# Minibinder design against a putative Bacteroidota pyrophosphatase

The target was a putative manganese-dependent inorganic pyrophosphatase from Bacteroidota, possibly a single domain of it. Its site was a largely helical surface, with a hydrophobic patch bordered by polar and charged residues.

Target sequence: MKKREPVSNIMTNKVYSVQENAPLQEVVALFRKHKIRHIPVLDGNKVSGIISRTDINRLTFGALFENQEGADEAVLEILTVPQVMTGKPKMVNSNDSIRDVAEIFANEEFHALPVVDGEELKGIVTTTDIIKYMLEQY

Starting binder, 63 residues: HKSIEDMTLEELIELAIERYAEKEILEAEDPEEALEELKKEYPELTERFERVFDRVLEERANQ

This is the structural model for those sequences.
């Protein structure tokens, strides 16, 4: 059995996040600017939700990132972050093991998890991070 | 059918990779393009991605 290596060793430290009261246009802008698929949502310092690129695509029937039209922009002005996000997201602590994360990804439909210390967001761990970790072992 | 608790870390990671690839292929507008993108990003995993692709297509044909 391998030693228990903490998830903080492999997680993505530079996390793009938004506050619950941020306009949804900010979320879209982050997805357009960065090669990311998930954005944690904060209520102050506390993680309160997560939004995926797929969540945004459903609002626009998949067209938003390829085509921009006024109707798509109007939908973003009507909806709020809490209305779109997954609330009470599955999370892990920075001291949890890579095995704990692998078990979640193997057993669940989640491919990204916020990593916290107490209530404070420290990073995000993804299946991509797990792949990179595995490849480094060979 | 081995339970999660009995799997090694390597087995869990392999399963997580397969579920990730399966999702990418199933949700893609063009599954063949999705496979090629996975192989381009992680060429070391080409055989795994191809097995997942074949399995997904076979399961759809058996519906």

The binder's first helix lay across the target's Ala102, Phe105, Ile130, Ile131 and Met134, reaching from target Arg99 to target His111 and Arg37. Each mutant was made from the incumbent, the best binder up to that point, and compared with it. All structures and effects on binding were computed rather than measured, and may be mistaken.

## The His111 side and the loop over Ile131

With tryptophan in place of Tyr20, in the binder's first helix, the predicted effect was positive. Tyrosine had hydrogen-bonded to target Arg37 and touched Thr127. Tryptophan gave up that bond but spread across the target's His111, Thr127, Thr128 and Ile131, while binder Tyr42 gained contact with Thr128. Broader packing probably outweighed the lost bond, and this mutant became the incumbent.

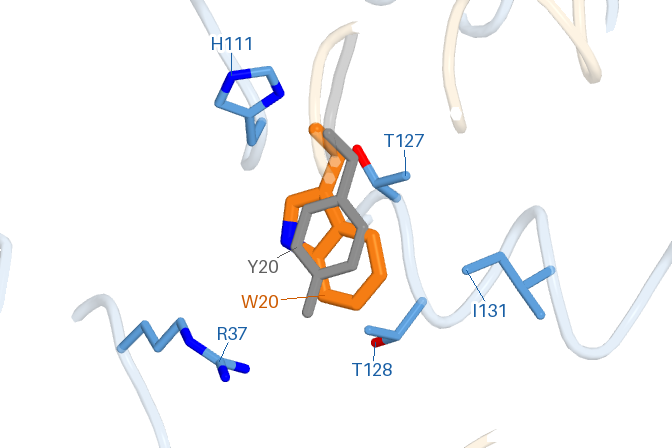
Tryptophan (orange) in place of Tyr20 (gray), with target Arg37, His111, Thr127, Thr128 and Ile131 in blue. The close-ups each come from a single predicted structure, whose polar contacts are dashed; the description keeps to bonds found in a majority of the models.

Phenylalanine in place of Leu45, in a binder loop, had a negative predicted effect. Leucine had rested on target Ile131, whereas the ring lay against Leu135. Target Met134 exchanged binder Ile17 for Glu14 as a partner, and binder Glu27 lost a hydrogen bond to target Thr54. The ring may have disturbed the neighboring hydrophobic packing.

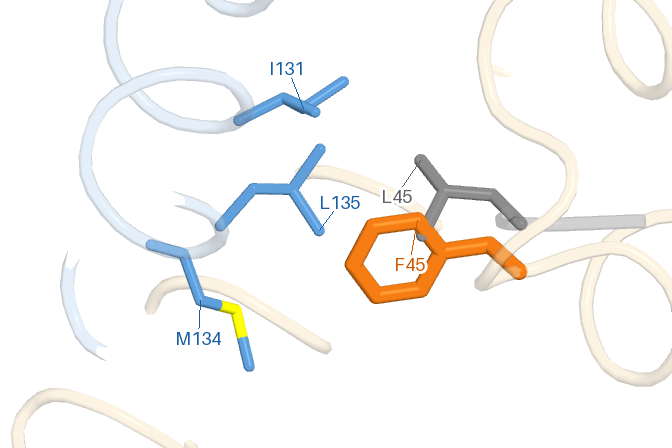
Phenylalanine in place of Leu45, with target Ile131, Met134 and Leu135.

For histidine in place of Lys23, in the first helix, the predicted effect was positive. Both side chains lay against target His111, and binder Glu27 lost its hydrogen bond to target Thr54, so the contacts did not explain the gain. The mutation was carried forward alongside Trp20.

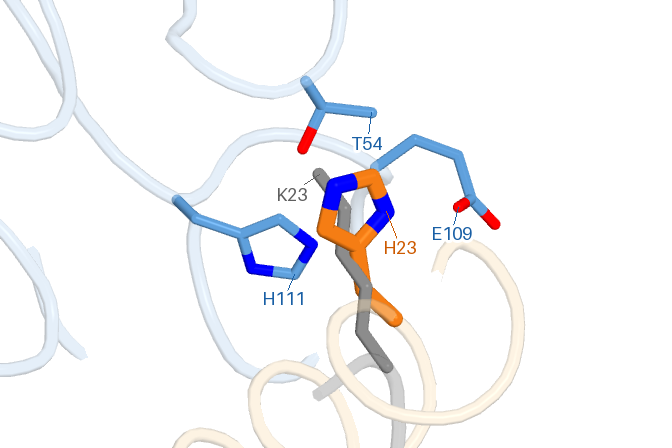
Histidine in place of Lys23, near target Thr54, Glu109 and His111.

## The first helix over the hydrophobic patch

Asparagine in place of Ile17 gave a strongly negative predicted effect. Isoleucine had sat against target Ile131 and Met134, and the mutant could not be placed reliably on the target. A polar amide was probably costly to bury between those nonpolar side chains.

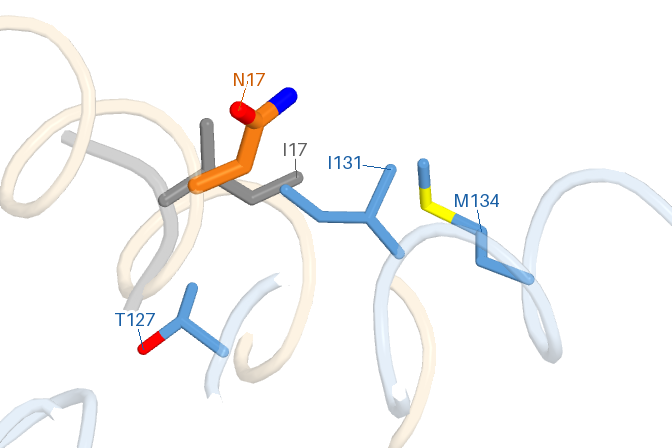
Asparagine in place of Ile17, with target Thr127, Ile131 and Met134.

The predicted effect of glutamate in place of Leu9, early in the helix, was strongly negative. Leucine had touched target Met1 and Arg99; glutamate kept only Arg99 and formed no salt bridge with it. The binder's Ile4, Arg19 and Glu24 also lost polar links to target Arg99, Glu108 and Arg37, respectively, suggesting that the whole helix sat less well.

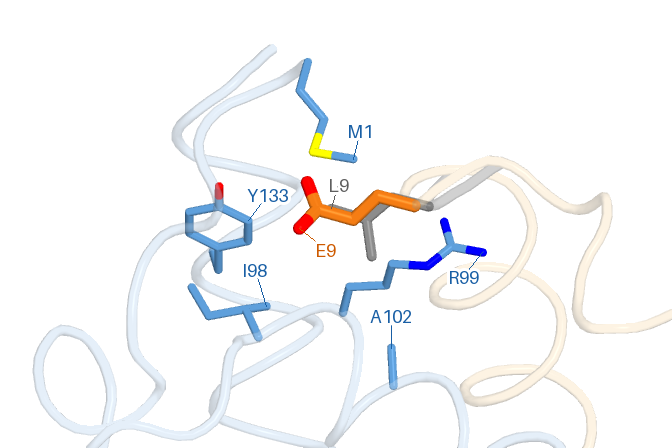
Glutamate in place of Leu9, near target Met1, Ile98 and Arg99.

Leucine in place of Arg19 had a large negative predicted effect. Arginine had leaned on target Ala106 and hydrogen-bonded to the backbone of Ala106 and Glu108. A leucine side chain cannot donate such bonds, which may be why no convincing complex emerged.

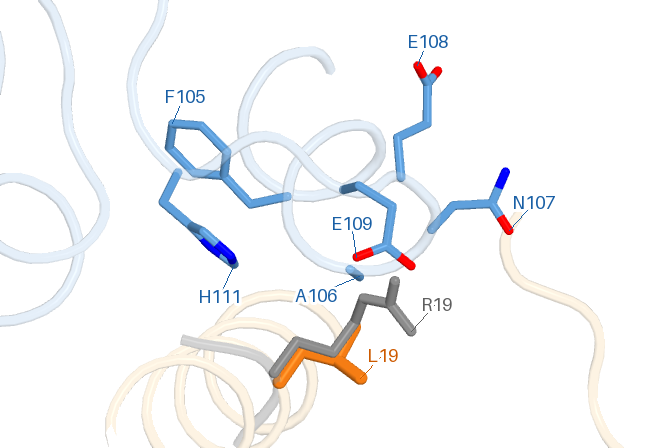
Leucine in place of Arg19, laid onto the earlier design's pose near target Ala106 and Glu108.

With tyrosine in place of Leu12, the predicted effect was strongly negative. Tyrosine met the same target residues as leucine, Arg99, Ala102 and Glu103, but binder Ile4 lost its backbone hydrogen bond to Arg99 and its contact with Glu103. The larger ring perhaps crowded the binder's N-terminal loop.

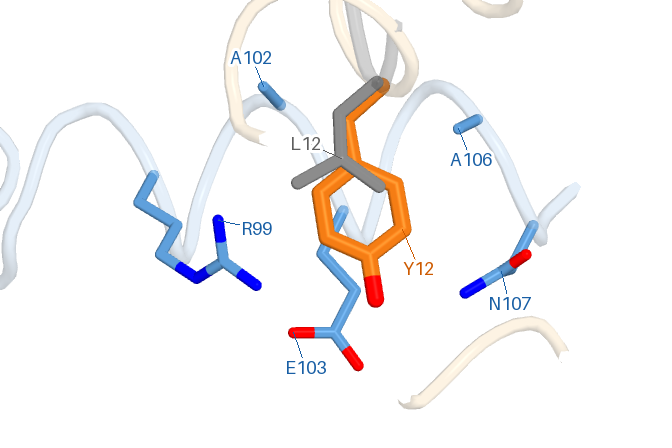
Tyrosine in place of Leu12, with target Arg99, Ala102 and Glu103.

Tryptophan in place of Ile13 produced a sharply negative predicted effect. Isoleucine had fitted against target Ile130 and Met134, and the mutant's position on the target was uncertain. The space was probably too tight for an indole, however hydrophobic.

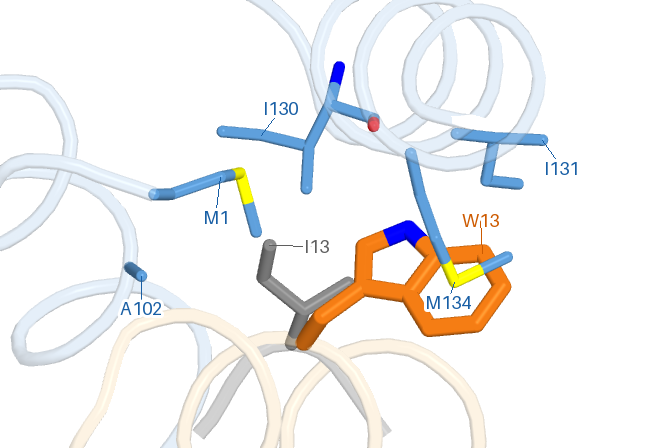
Tryptophan in place of Ile13, laid onto the earlier design's pose near target Ile130 and Met134.

## The rim at Arg58, Ala106 and Arg99

For tryptophan in place of Glu27, late in the first helix, the predicted effect was about neutral. Glutamate had touched target Thr54 and formed a salt bridge with Arg58. Tryptophan lay against both, and binder His23 also reached Thr54, so new packing may have offset the lost charge pair. The incumbent kept Glu27.

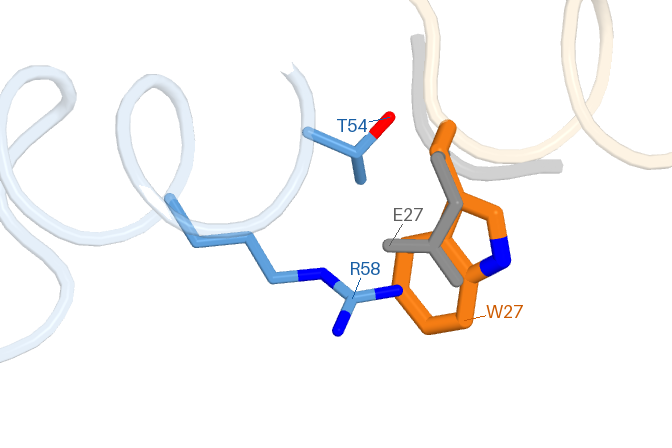
Tryptophan in place of Glu27, beside target Thr54 and Arg58.

Asparagine in place of Leu15, midway along that helix, had a negligible predicted effect and was not retained. Either residue touched only target Ala106, suggesting a position exposed enough to accept a polar group.

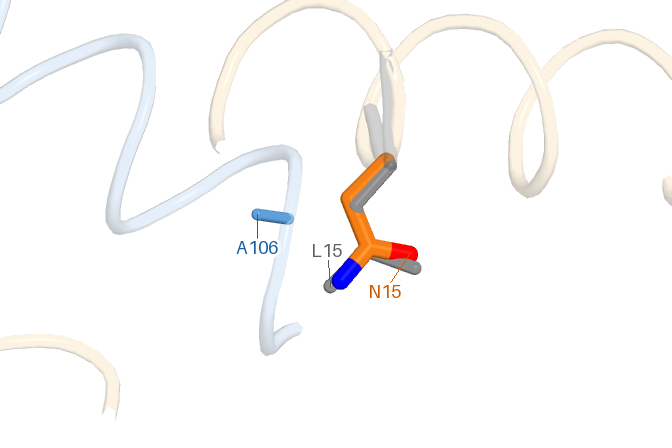
Asparagine in place of Leu15, beside target Ala106.

The predicted effect of alanine in place of Leu9 was strongly negative. Alanine still met target Arg99 but exchanged Met1 for Lys3, and binder Ile4 lost its backbone hydrogen bond to Arg99. A methyl group probably filled too little of the space left by leucine.

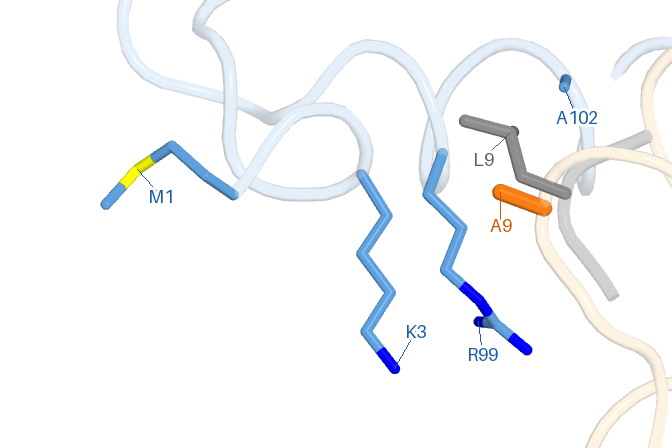
Alanine in place of Leu9, with target Met1, Lys3, Arg99 and Ala102.

## The surface around Ile131 and Phe105

Glutamate in place of Tyr42, in a binder loop, had a strongly negative predicted effect. The ring had covered target Thr128 and Ile131, and without it no dependable binding arrangement was found. Putting a charge against that largely nonpolar surface was a likely cause.

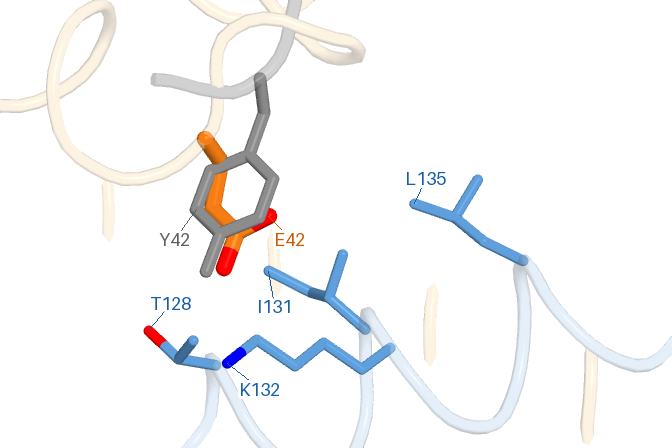
Glutamate in place of Tyr42, with target Thr128, Ile131, Lys132 and Leu135.

With phenylalanine in place of Ala16, in the first helix, the predicted effect was sharply negative. Alanine had sat directly against target Phe105, and the mutant yielded no trustworthy complex. The helices presumably approached too closely to admit a ring.

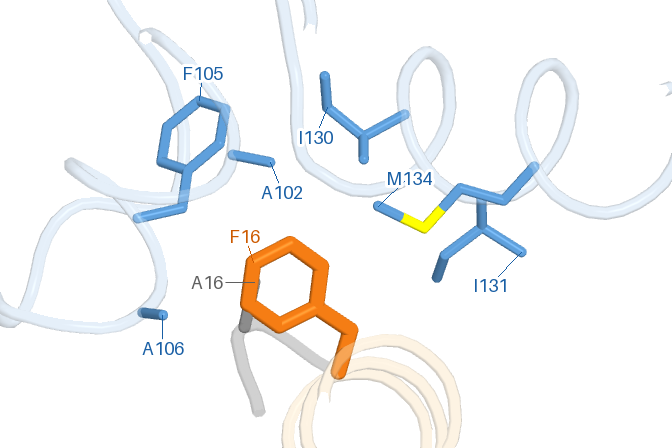
Phenylalanine in place of Ala16, near target Ala102, Phe105 and Ile130.

Valine in place of Arg19 brought a large negative predicted effect. The mutant could not be positioned with confidence. Like leucine, valine could not supply arginine's hydrogen bonds to the target backbone at Ala106 and Glu108, supporting the inference that they mattered.

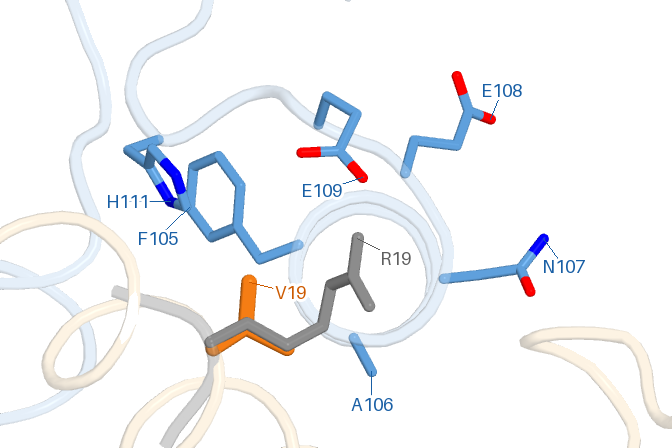
Valine in place of Arg19, laid onto the earlier design's pose near target Ala106 and Glu108.

Phenylalanine in place of Leu45 was tried again, now with His23 present, and the predicted effect was strongly negative. The side chain again traded target Ile131 for Leu135, this time also touching Met134. Binder Ile17 lost Met134 as Glu10 gained it, and binder Glu41 lost a salt bridge to target Arg37. Both attempts thus removed the same two hydrophobic contacts, a plausible shared cause.

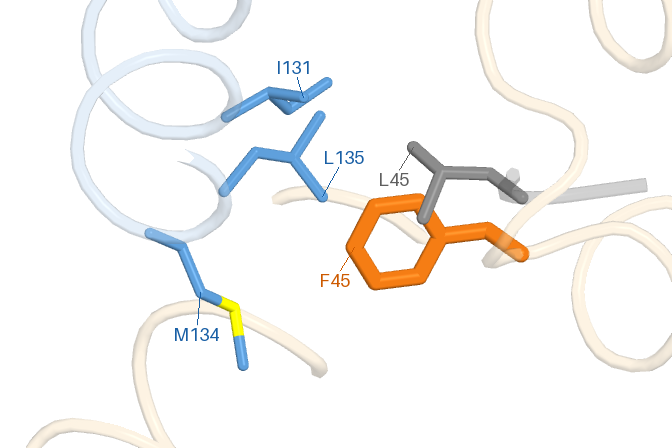
Phenylalanine in place of Leu45, beside target Ile131, Met134 and Leu135.

## The Arg99 end and the loop beside Thr128

Lysine in place of Leu12, in the first helix, had a strongly negative predicted effect. Leucine had nestled among target Arg99, Ala102 and Glu103, whereas the mutant had no reliable placement. Burying a positive charge beside Arg99 was probably unfavorable.

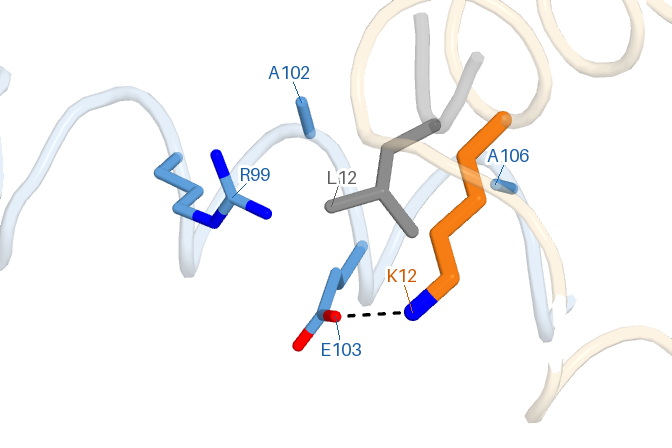
Lysine in place of Leu12, with target Arg99, Ala102, Glu103 and Ala106.

For phenylalanine in place of Leu9, the predicted effect was negative. The ring kept target Arg99, left Met1 and reached Ile98 and Tyr133. It cost less than glutamate or alanine, suggesting that hydrophobic bulk helped here but leucine's shape fitted better.

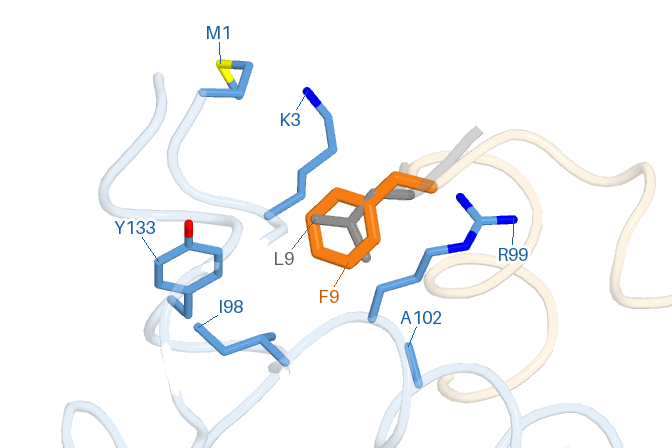
Phenylalanine in place of Leu9, near target Met1, Ile98, Arg99 and Tyr133.

Threonine in place of Glu5, in the N-terminal loop, was roughly neutral in predicted effect and was not kept. Both residues only grazed target Arg99. Binder Ile4 lost its backbone hydrogen bond to Arg99 here too, so that loss alone was unlikely to explain the setbacks at Leu9 and Leu12.

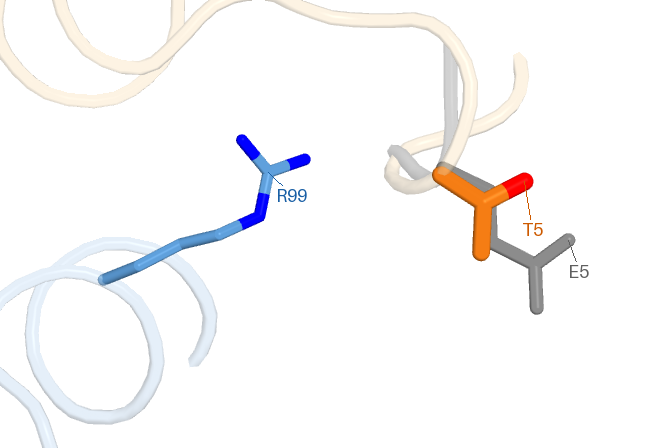
Threonine in place of Glu5, near target Arg99.

With phenylalanine in place of Tyr42, the predicted effect was positive, and the mutant became the incumbent. The ring stayed on target Thr128 and Ile131 and added Lys132. Removing the hydroxyl may have let it settle closer while preserving the aromatic surface that glutamate had lacked.

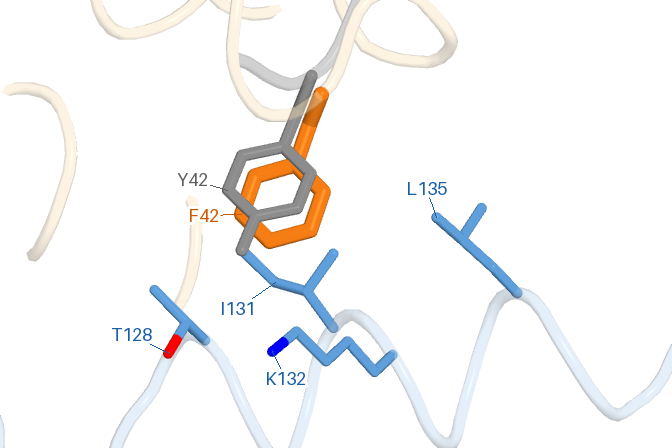
Phenylalanine in place of Tyr42, with target Thr128, Ile131, Lys132 and Leu135.

## The whole interface

The best design combined tryptophan in place of Tyr20, histidine in place of Lys23 and phenylalanine in place of Tyr42. Against the starting binder, their joint predicted effect was strongly positive, and the interface was modelled with confidence.

Final sequence: HKSIEDMTLEELIELAIERWAEHEILEAEDPEEALEELKKEFPELTERFERVFDRVLEERANQ

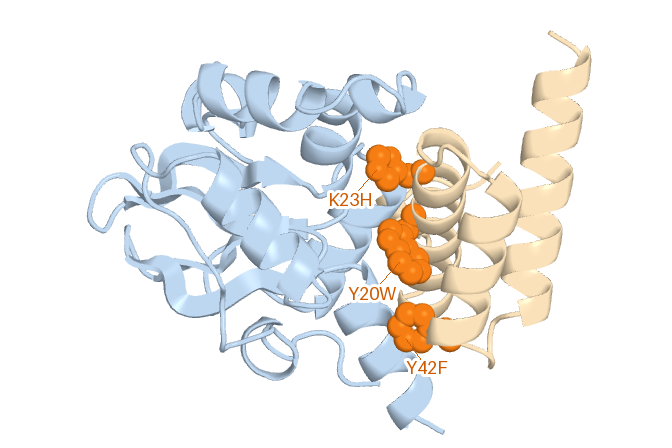
The final complex, with the target pale blue, the binder pale orange and side chains that differ from the start as orange spheres.

The predictions favored a binder helix with a closely fitted aliphatic face: Leu9 and Leu12 by target Arg99, a small Ala16 against target Phe105, and Ile13 and Ile17 over target Ile130, Ile131 and Met134. Beside that face, they favored Arg19 for hydrogen bonds to the target backbone, with Trp20 and His23 at target His111. In the binder loop over target Ile131, they preferred a nonpolar ring at position 42 and leucine at 45.

Binder positions 5, 15 and 27 each tolerated the one mutation tried. The changes to avoid, according to the predictions, were polar or charged residues at 9, 12, 17 and 42, aromatic rings at 9, 12, 13, 16 and 45, a very small side chain at 9, and aliphatic replacements for Arg19.